The target is the arsenate reductase ArsC from Hyphomicrobiales: MSDQIYNVLFLCTGNSARSILAEAILNRLGAGRFKGYSAGSHPKGVVHPFALELLKNLNYDTSFARSKSWEEFAVPGAPEMDFVFTVCDDAAN

The starting binder is an antibody Fv: VH: EVQLQQSGPVLVKPGASVKISCKASGYIFIFFSMHWVRQSNGKSLEWIGRINPVDGDTSYKHNFKDKASLTVDKSSSTAYMELHSLTSEDSAVYYCARTPLDYWGQGTTLTVSS VL: QAVVTQESALTTSPGETVTLTCRSSTGDPADLYSANWVQEKPDHLFTGLIAGADIQFPGVPARFSGSLIGDKAALTITGAQTEDEAIYFCALRYKYAMVFGGGTKLTVL

This is the structural model for those sequences.
Amino acid sequence: MSDQIYNVLFLCTGNSARSILAEAILNRLGAGRFKGYSAGSHPKGVVHPFALELLKNLNYDTSFARSKSWEEFAVPGAPEMDFVFTVCDDAAN
Amino acid sequence: EVQLQQSGPVLVKPGASVKISCKASGYIFIFFSMHWVRQSNGKSLEWIGRINPVDGDTSYKHNFKDKASLTVDKSSSTAYMELHSLTSEDSAVYYCARTPLDYWGQGTTLTVSS
Amino acid sequence: QAVVTQESALTTSPGETVTLTCRSSTGDPADLYSANWVQEKPDHLFTGLIAGADIQFPGVPARFSGSLIGDKAALTITGAQTEDEAIYFCALRYKYAMVFGGGTKLTVL
């Protein structure tokens, strides 16, 4: 399990849309090689309804989807990252 | 741009300890673990260990467990490696490199001479 | 612990395709899925090229590609250039630990 997994963090300001979608897509398409995460610098606290609806229409389980601060990845036990990508999900407003 | 800036070359006597610094810039320091690697005789690379800057968790190659001590200062985005009980066999160039080895420091030459 | 083996030296010419290889002493193909490729140019200039056997880091020239071929990880330079003359290290990742090969000196004549 552990010897081929790369941890990937998708950052945006709100962590409500694009970064949530990127996390979901990577975890499906990259299973076995990648584990996706997302966070925001100023999280909205809620995932955008359109992002949730899109994921449901693509048959994703949305129970993972949570708008959260990147500071959750600064506490003991947080996964180490191999890649960090800045994406823009604030355009949804 | 990502940069890892290491402290300058060091000349010490056998038995001494030395602390090498690696200051990171251009990325969020706490997201990436830092690896330390040495290059002896200008050719072979040997992994020393790594540190997770979030919680200070470390892993070392077996033969370096008593030789090296890795720490970080999150406030200055700086990783440190202290090397203990130095001998002439520890003379090498020492590098920091962030996971997954995409960016490397410029190297710190350590010379242990009697 | 595993030993990682690379060619000690290879020579190519500008415009040619050259392949460098990396093998694990364990013989386990799963070891190769973590293969990293790192370039050392003069004056201790180290740059990562490939992670995870085939993932190019951003900004790496497109002529560098990684793959698995048989029981080896491979770094292929398609259309070698004179500035590609360097030492190339393979490293395999075992959880948090890295095991480096001896490096391949590539000469581009």

HC and LC mark the binder's heavy and light chains, each numbered sequentially. The HC meets a hydrophobic patch around target L9, W70 and V84, plus a loop carrying acidic E80 and D82. The LC faces target Y6, R33, F34 and F83. All structures and binding effects here come from computer models, not measurements.

## HC P100T

HC P100 rests against target D82 and F83. Does the P100T variant show enhanced predicted affinity over the starting design?

Yes, enhanced. Threonine keeps the D82 contact and loses F83. The contacts don't explain the gain, though replacing proline may relax the loop. This variant becomes the baseline.

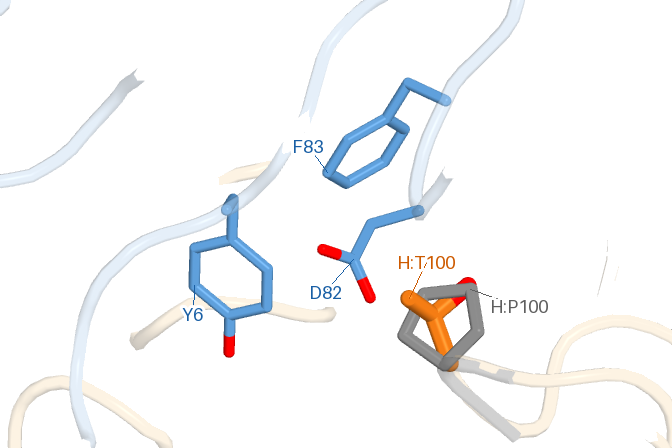
HC P100T, with the old side chain gray, the new one orange, and target Y6, D82 and F83 blue. Here and below, any dashes link polar atoms that lie close in one sampled model; the description keeps to bonds found in a majority of the models.

## HC I30A, LC S34N and K95L

HC I30 touches target A74, LC S34 has a backbone hydrogen bond with Y6, and LC K95 grazes D3. Does modelled binding rise after I30A, S34N and K95L?

Yes, it rises, and all three carry forward. HC A30 still touches A74 and LC L95 grazes Q4, while HC D55 leaves P76. LC N34 hydrogen-bonds to target S2 and Y6 and lies against Q4. Its amide plausibly suits this polar stretch, but no change is isolated.

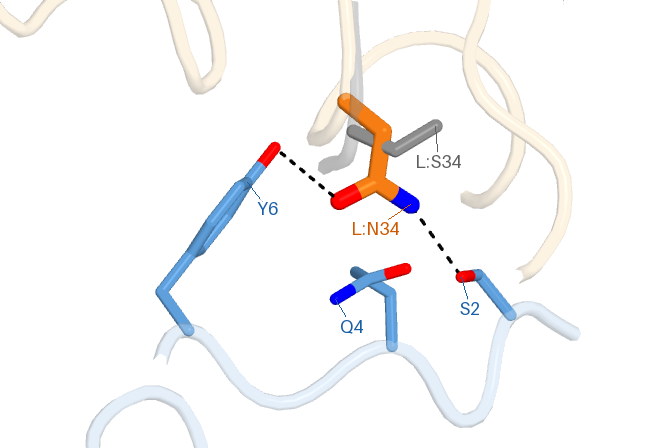
LC S34N beside target S2, Q4 and Y6.

## HC F32I, LC N34W and G52R

HC F32 contacts target M81 and V84, LC N34 holds S2, Q4 and Y6, and LC G52's backbone hydrogen-bonds to R33. If built, would the F32I, N34W, G52R variant beat the baseline?

Probably not; it is predicted to fall far short. No reliable pose emerges. Tryptophan and arginine may crowd the interface, and isoleucine may pack less well than the ring.

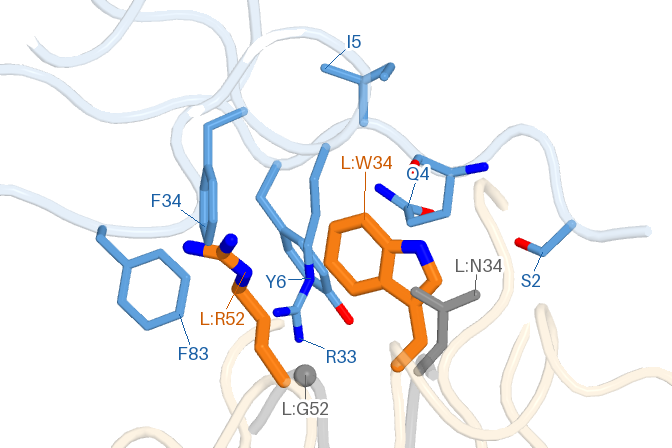
LC N34W and G52R laid onto the earlier design's pose, near target S2, Q4, Y6, R33, F34 and F83.

## LC G52P and R93F

LC G52 bonds to target R33, while LC R93 hydrogen-bonds to Q4 and forms a salt bridge with D82. Do G52P and R93F hurt or help binding?

They hurt predicted binding badly, leaving the binder's placement uncertain. Proline restricts the backbone and phenylalanine cannot pair with an acid, so either could be responsible.

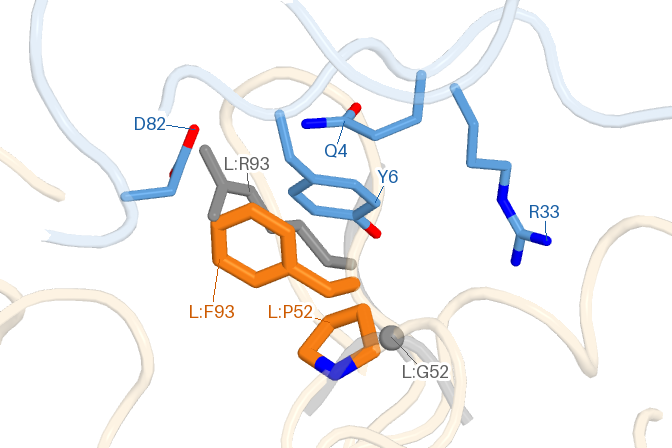
LC R93F and G52P with target Q4, Y6, R33 and D82.

## HC F32L and LC G52I

The baseline still has HC F32 on target M81 and V84, and LC G52 bonded to R33. Is combining F32L with G52I harmful or helpful?

Very harmful, according to the prediction, which finds no convincing pose. Losing the aromatic ring, adding bulk near R33, or both may disturb the fit.

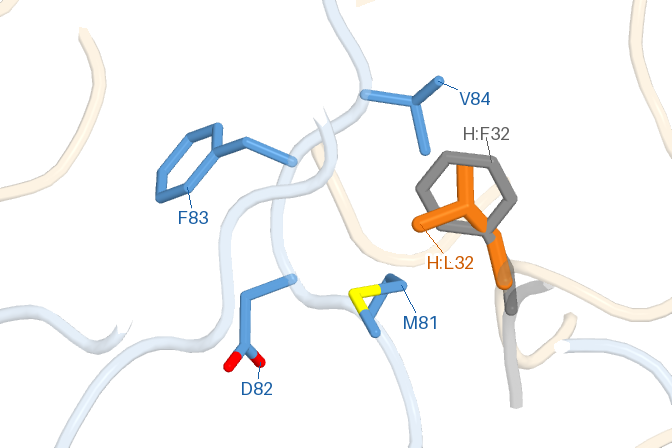
HC F32L with target M81, D82, F83 and V84.

## HC I28L

HC I28 leans on target W70. Does the I28L variant show enhanced computed affinity?

No, diminished. Leucine still reaches W70, but LC N34 loses its hydrogen bond to target S2. The different branching may shift how the whole Fv sits.

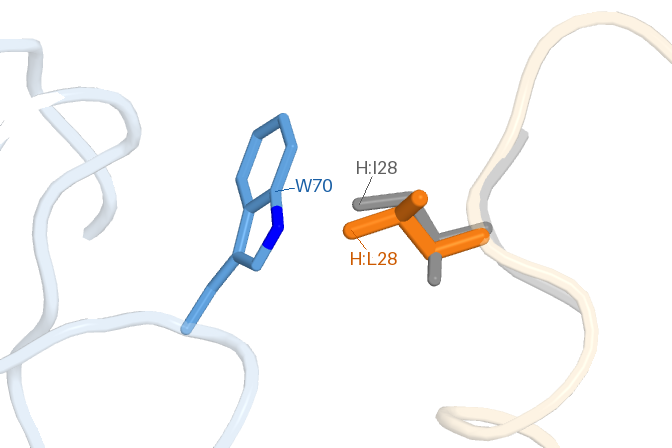
HC I28L beside target W70.

## HC R50K, LC A30T and Y96K

HC R50 forms a salt bridge with target E80, LC A30 skims M1 and S2, and LC Y96 skims E80. Does binding rise after R50K, A30T and Y96K?

No, it is predicted to fall. LC T30 settles against M1, but neither lysine holds a steady contact. The lost salt bridge is the likeliest cause, suggesting that charge cannot replace arginine's reach and shape.

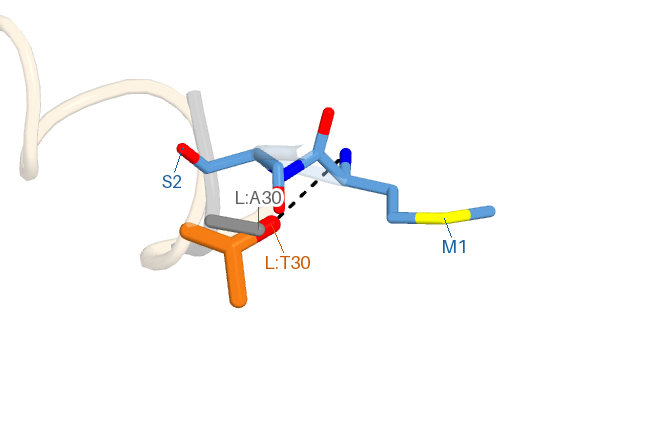
LC A30T beside target M1 and S2.

## HC N52V

HC N52 lies against target E80 and hydrogen-bonds to it. Does N52V hurt or help?

Neither, in the model, so the baseline stays. Valine touches E80 without the bond, and LC A51 slips off target F83. That hydrogen bond seems dispensable, perhaps because water can replace it.

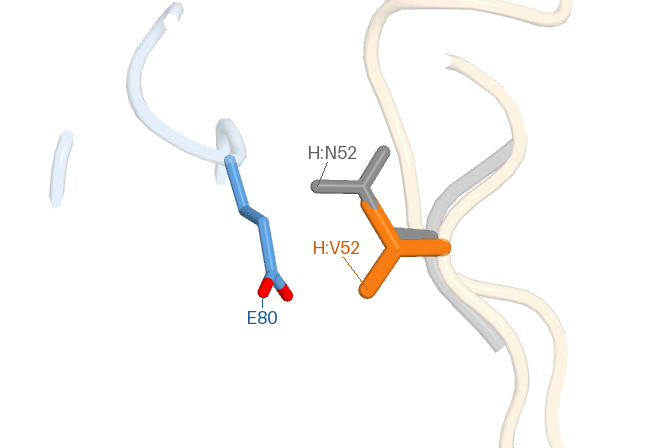
HC N52V beside target E80.

## LC Y33F

LC Y33 only brushes target Y6 and R33. If built, would Y33F outbind the baseline?

Probably not; they are predicted to be even, and tyrosine stays. Phenylalanine rests on target M1 and S2, but contact with a presumably mobile chain end may be worth little.

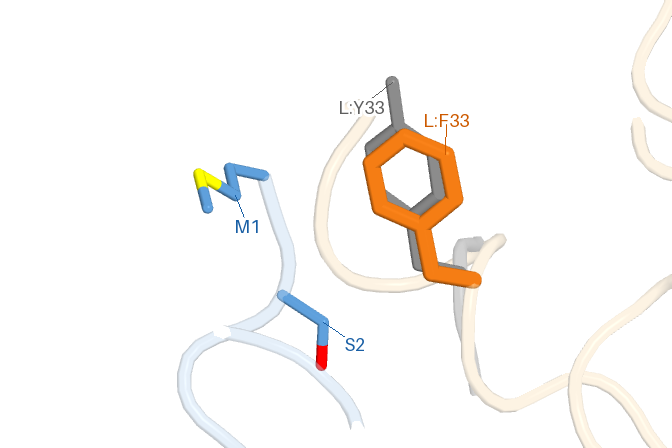
LC Y33F beside target M1 and S2.

## HC S33N

HC S33 hydrogen-bonds to target E80. Is S33N harmful or helpful?

Harmful, the prediction suggests. Asparagine presses on E80 without bonding, and LC N34 loses its bond to target S2. The larger side chain may not fit well here.

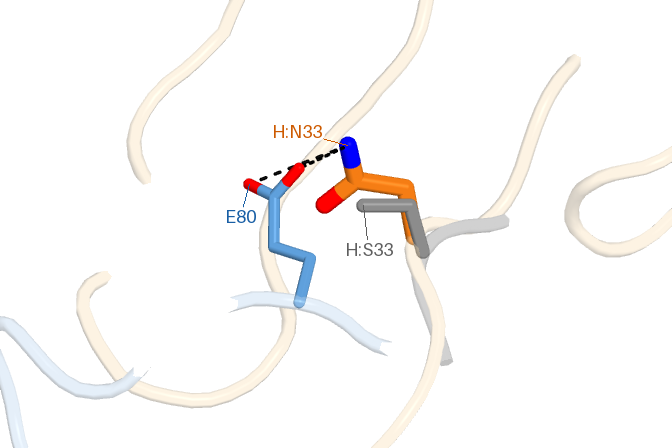
HC S33N beside target E80.

## HC F31L and LC D28N

HC F31 nestles among target L9, W70, F73 and V84, with a backbone-to-backbone hydrogen bond to M81. LC D28 has no lasting contact. Do F31L and D28N enhance predicted affinity?

No, it is comparable, and neither is kept. Leucine retains only L9 and F73, while LC N28 stays unengaged. The contacts don't explain why this loss costs so little.

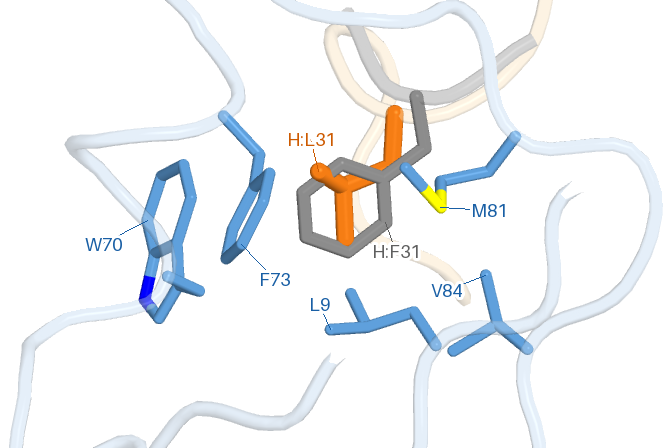
HC F31L among target L9, W70, F73, M81 and V84.

## HC S33G and LC Y94H

HC S33 bonds to target E80, whereas LC Y94 makes no steady contact. Does computed binding rise after S33G and Y94H?

Yes, it rises, and this becomes the baseline. Glycine just grazes E80, and histidine hydrogen-bonds to the backbone of target M1. Extra room near E80, the new bond, or both could account for the gain.

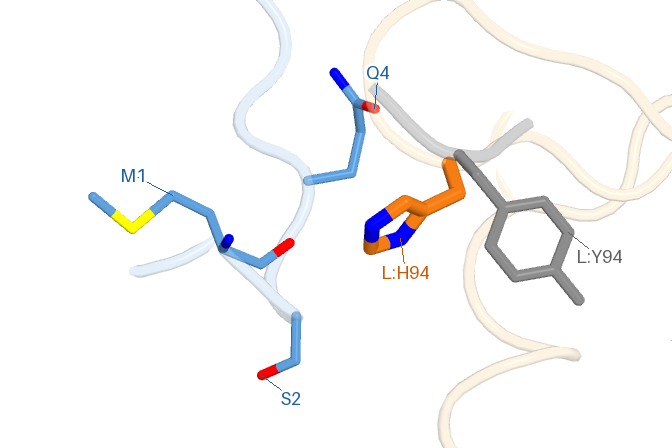
LC Y94H near target M1, S2 and Q4.

## HC A30V and G33N

HC A30 sits against target A74, and HC G33 lightly touches E80. If built, would the A30V, G33N variant beat the new baseline?

Probably not; it is expected to fall far short, and no dependable pose appears. Both changes add bulk to one loop, and asparagine's earlier showing at this position makes crowding plausible.

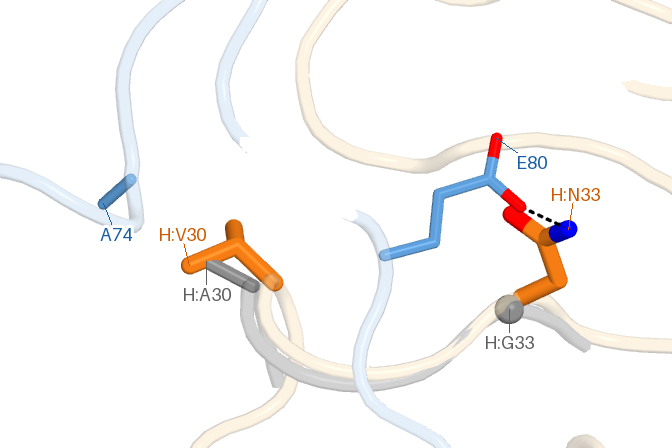
HC A30V and G33N with target A74 and E80.

## HC A30V and LC L95Q

HC A30 contacts target A74, and LC L95 now has a backbone hydrogen bond with Q4. Do A30V and L95Q hurt or help?

They hurt modelled binding. Valine still meets A74, but glutamine hardly reaches Q4 and the bond disappears. Either change could be at fault. The milder setback hints that HC G33N contributed to the previous one.

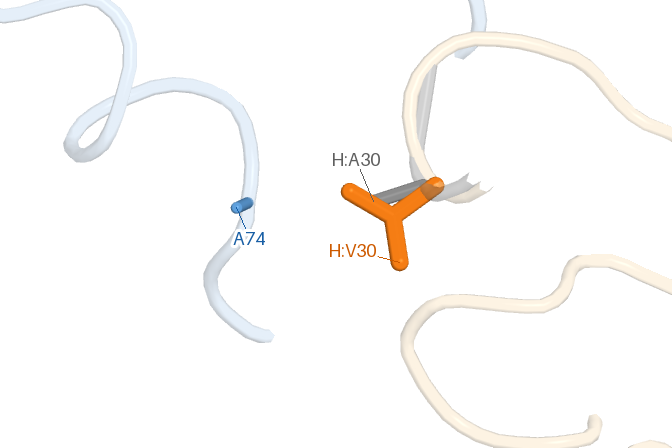
HC A30V beside target A74.

## HC I51F and T100S

HC I51 skims target E80, while HC T100 packs against D82 and bonds to its backbone. Are I51F and T100S together harmful or helpful?

Harmful, by prediction. Phenylalanine finds no stable contact, and serine keeps the bond but loses the packing. HC T99 gains a hydrogen bond to E80, while LC R93 stops packing against Q4. Threonine's methyl may matter, or the new ring may distort its loop.

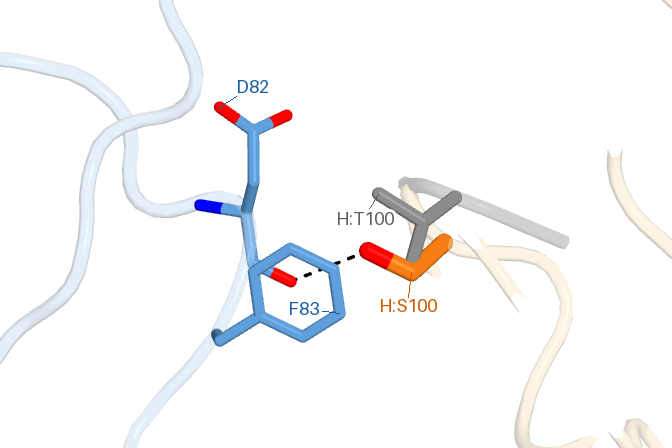
HC T100S beside target D82 and F83.

## HC V54A and LC G52T

HC V54 covers target A74, V75 and P76, and LC G52 offers only its backbone bond to R33. Does the V54A, G52T variant show enhanced predicted affinity?

Yes, enhanced, and both changes stay. Alanine merely grazes V75 and P76, but threonine keeps the bond and packs against target Y6, F34 and F83. HC D55 regains P76, and LC Y33 engages target R33. Lost are HC F31's contact with V84, LC D54's salt bridge with R33 and LC R93's packing against Q4.

Threonine plausibly fills an aromatic hollow. Arginine, proline and isoleucine may have been too large or rigid, although none of these changes was tried alone.

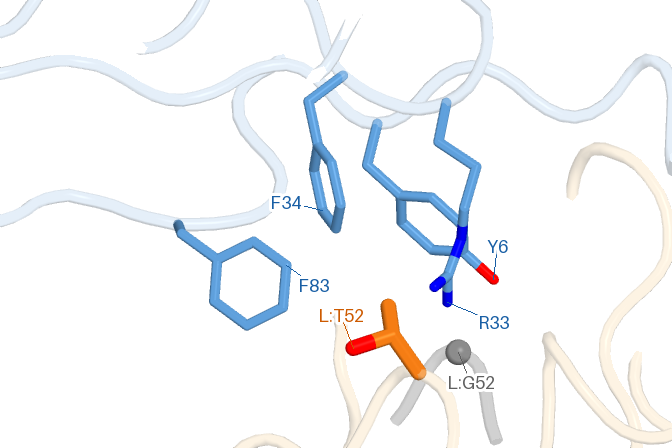
LC G52T among target Y6, R33, F34 and F83.

## What this target wants

That variant is the best overall, predicted to bind far better than the start: VH: EVQLQQSGPVLVKPGASVKISCKASGYIFAFFGMHWVRQSNGKSLEWIGRINPADGDTSYKHNFKDKASLTVDKSSSTAYMELHSLTSEDSAVYYCARTTLDYWGQGTTLTVSS VL: QAVVTQESALTTSPGETVTLTCRSSTGDPADLYNANWVQEKPDHLFTGLIATADIQFPGVPARFSGSLIGDKAALTITGAQTEDEAIYFCALRHLYAMVFGGGTKLTVL

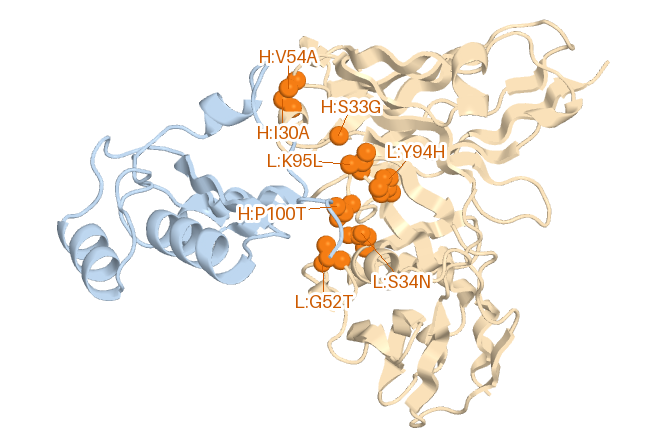
The final complex, with the target pale blue, the binder pale orange, and side chains that differ from the start as orange spheres.

The predictions favor hydrophobic HC residues on the target's hydrophobic patch: I28 on W70, F31 on L9, W70 and F73, and F32 on V84. Leucine seems tolerable at HC 31 but not at HC 28. At the acidic loop, they favor arginines, HC R50 for target E80 and LC R93 for D82, with HC T100 also against D82.

On the LC side, they favor polar N34 facing target S2, Q4 and Y6, and compact T52 in the aromatic hollow. LC A51, I55 and F57 help cover target F83.

Small residues appear to suit HC 30 and 33, and asparagine at HC 33 is best avoided. Variants that replace HC F32 or either arginine, or put a bulky or rigid residue at LC 34 or 52, also fare poorly, though that evidence comes only from combined changes.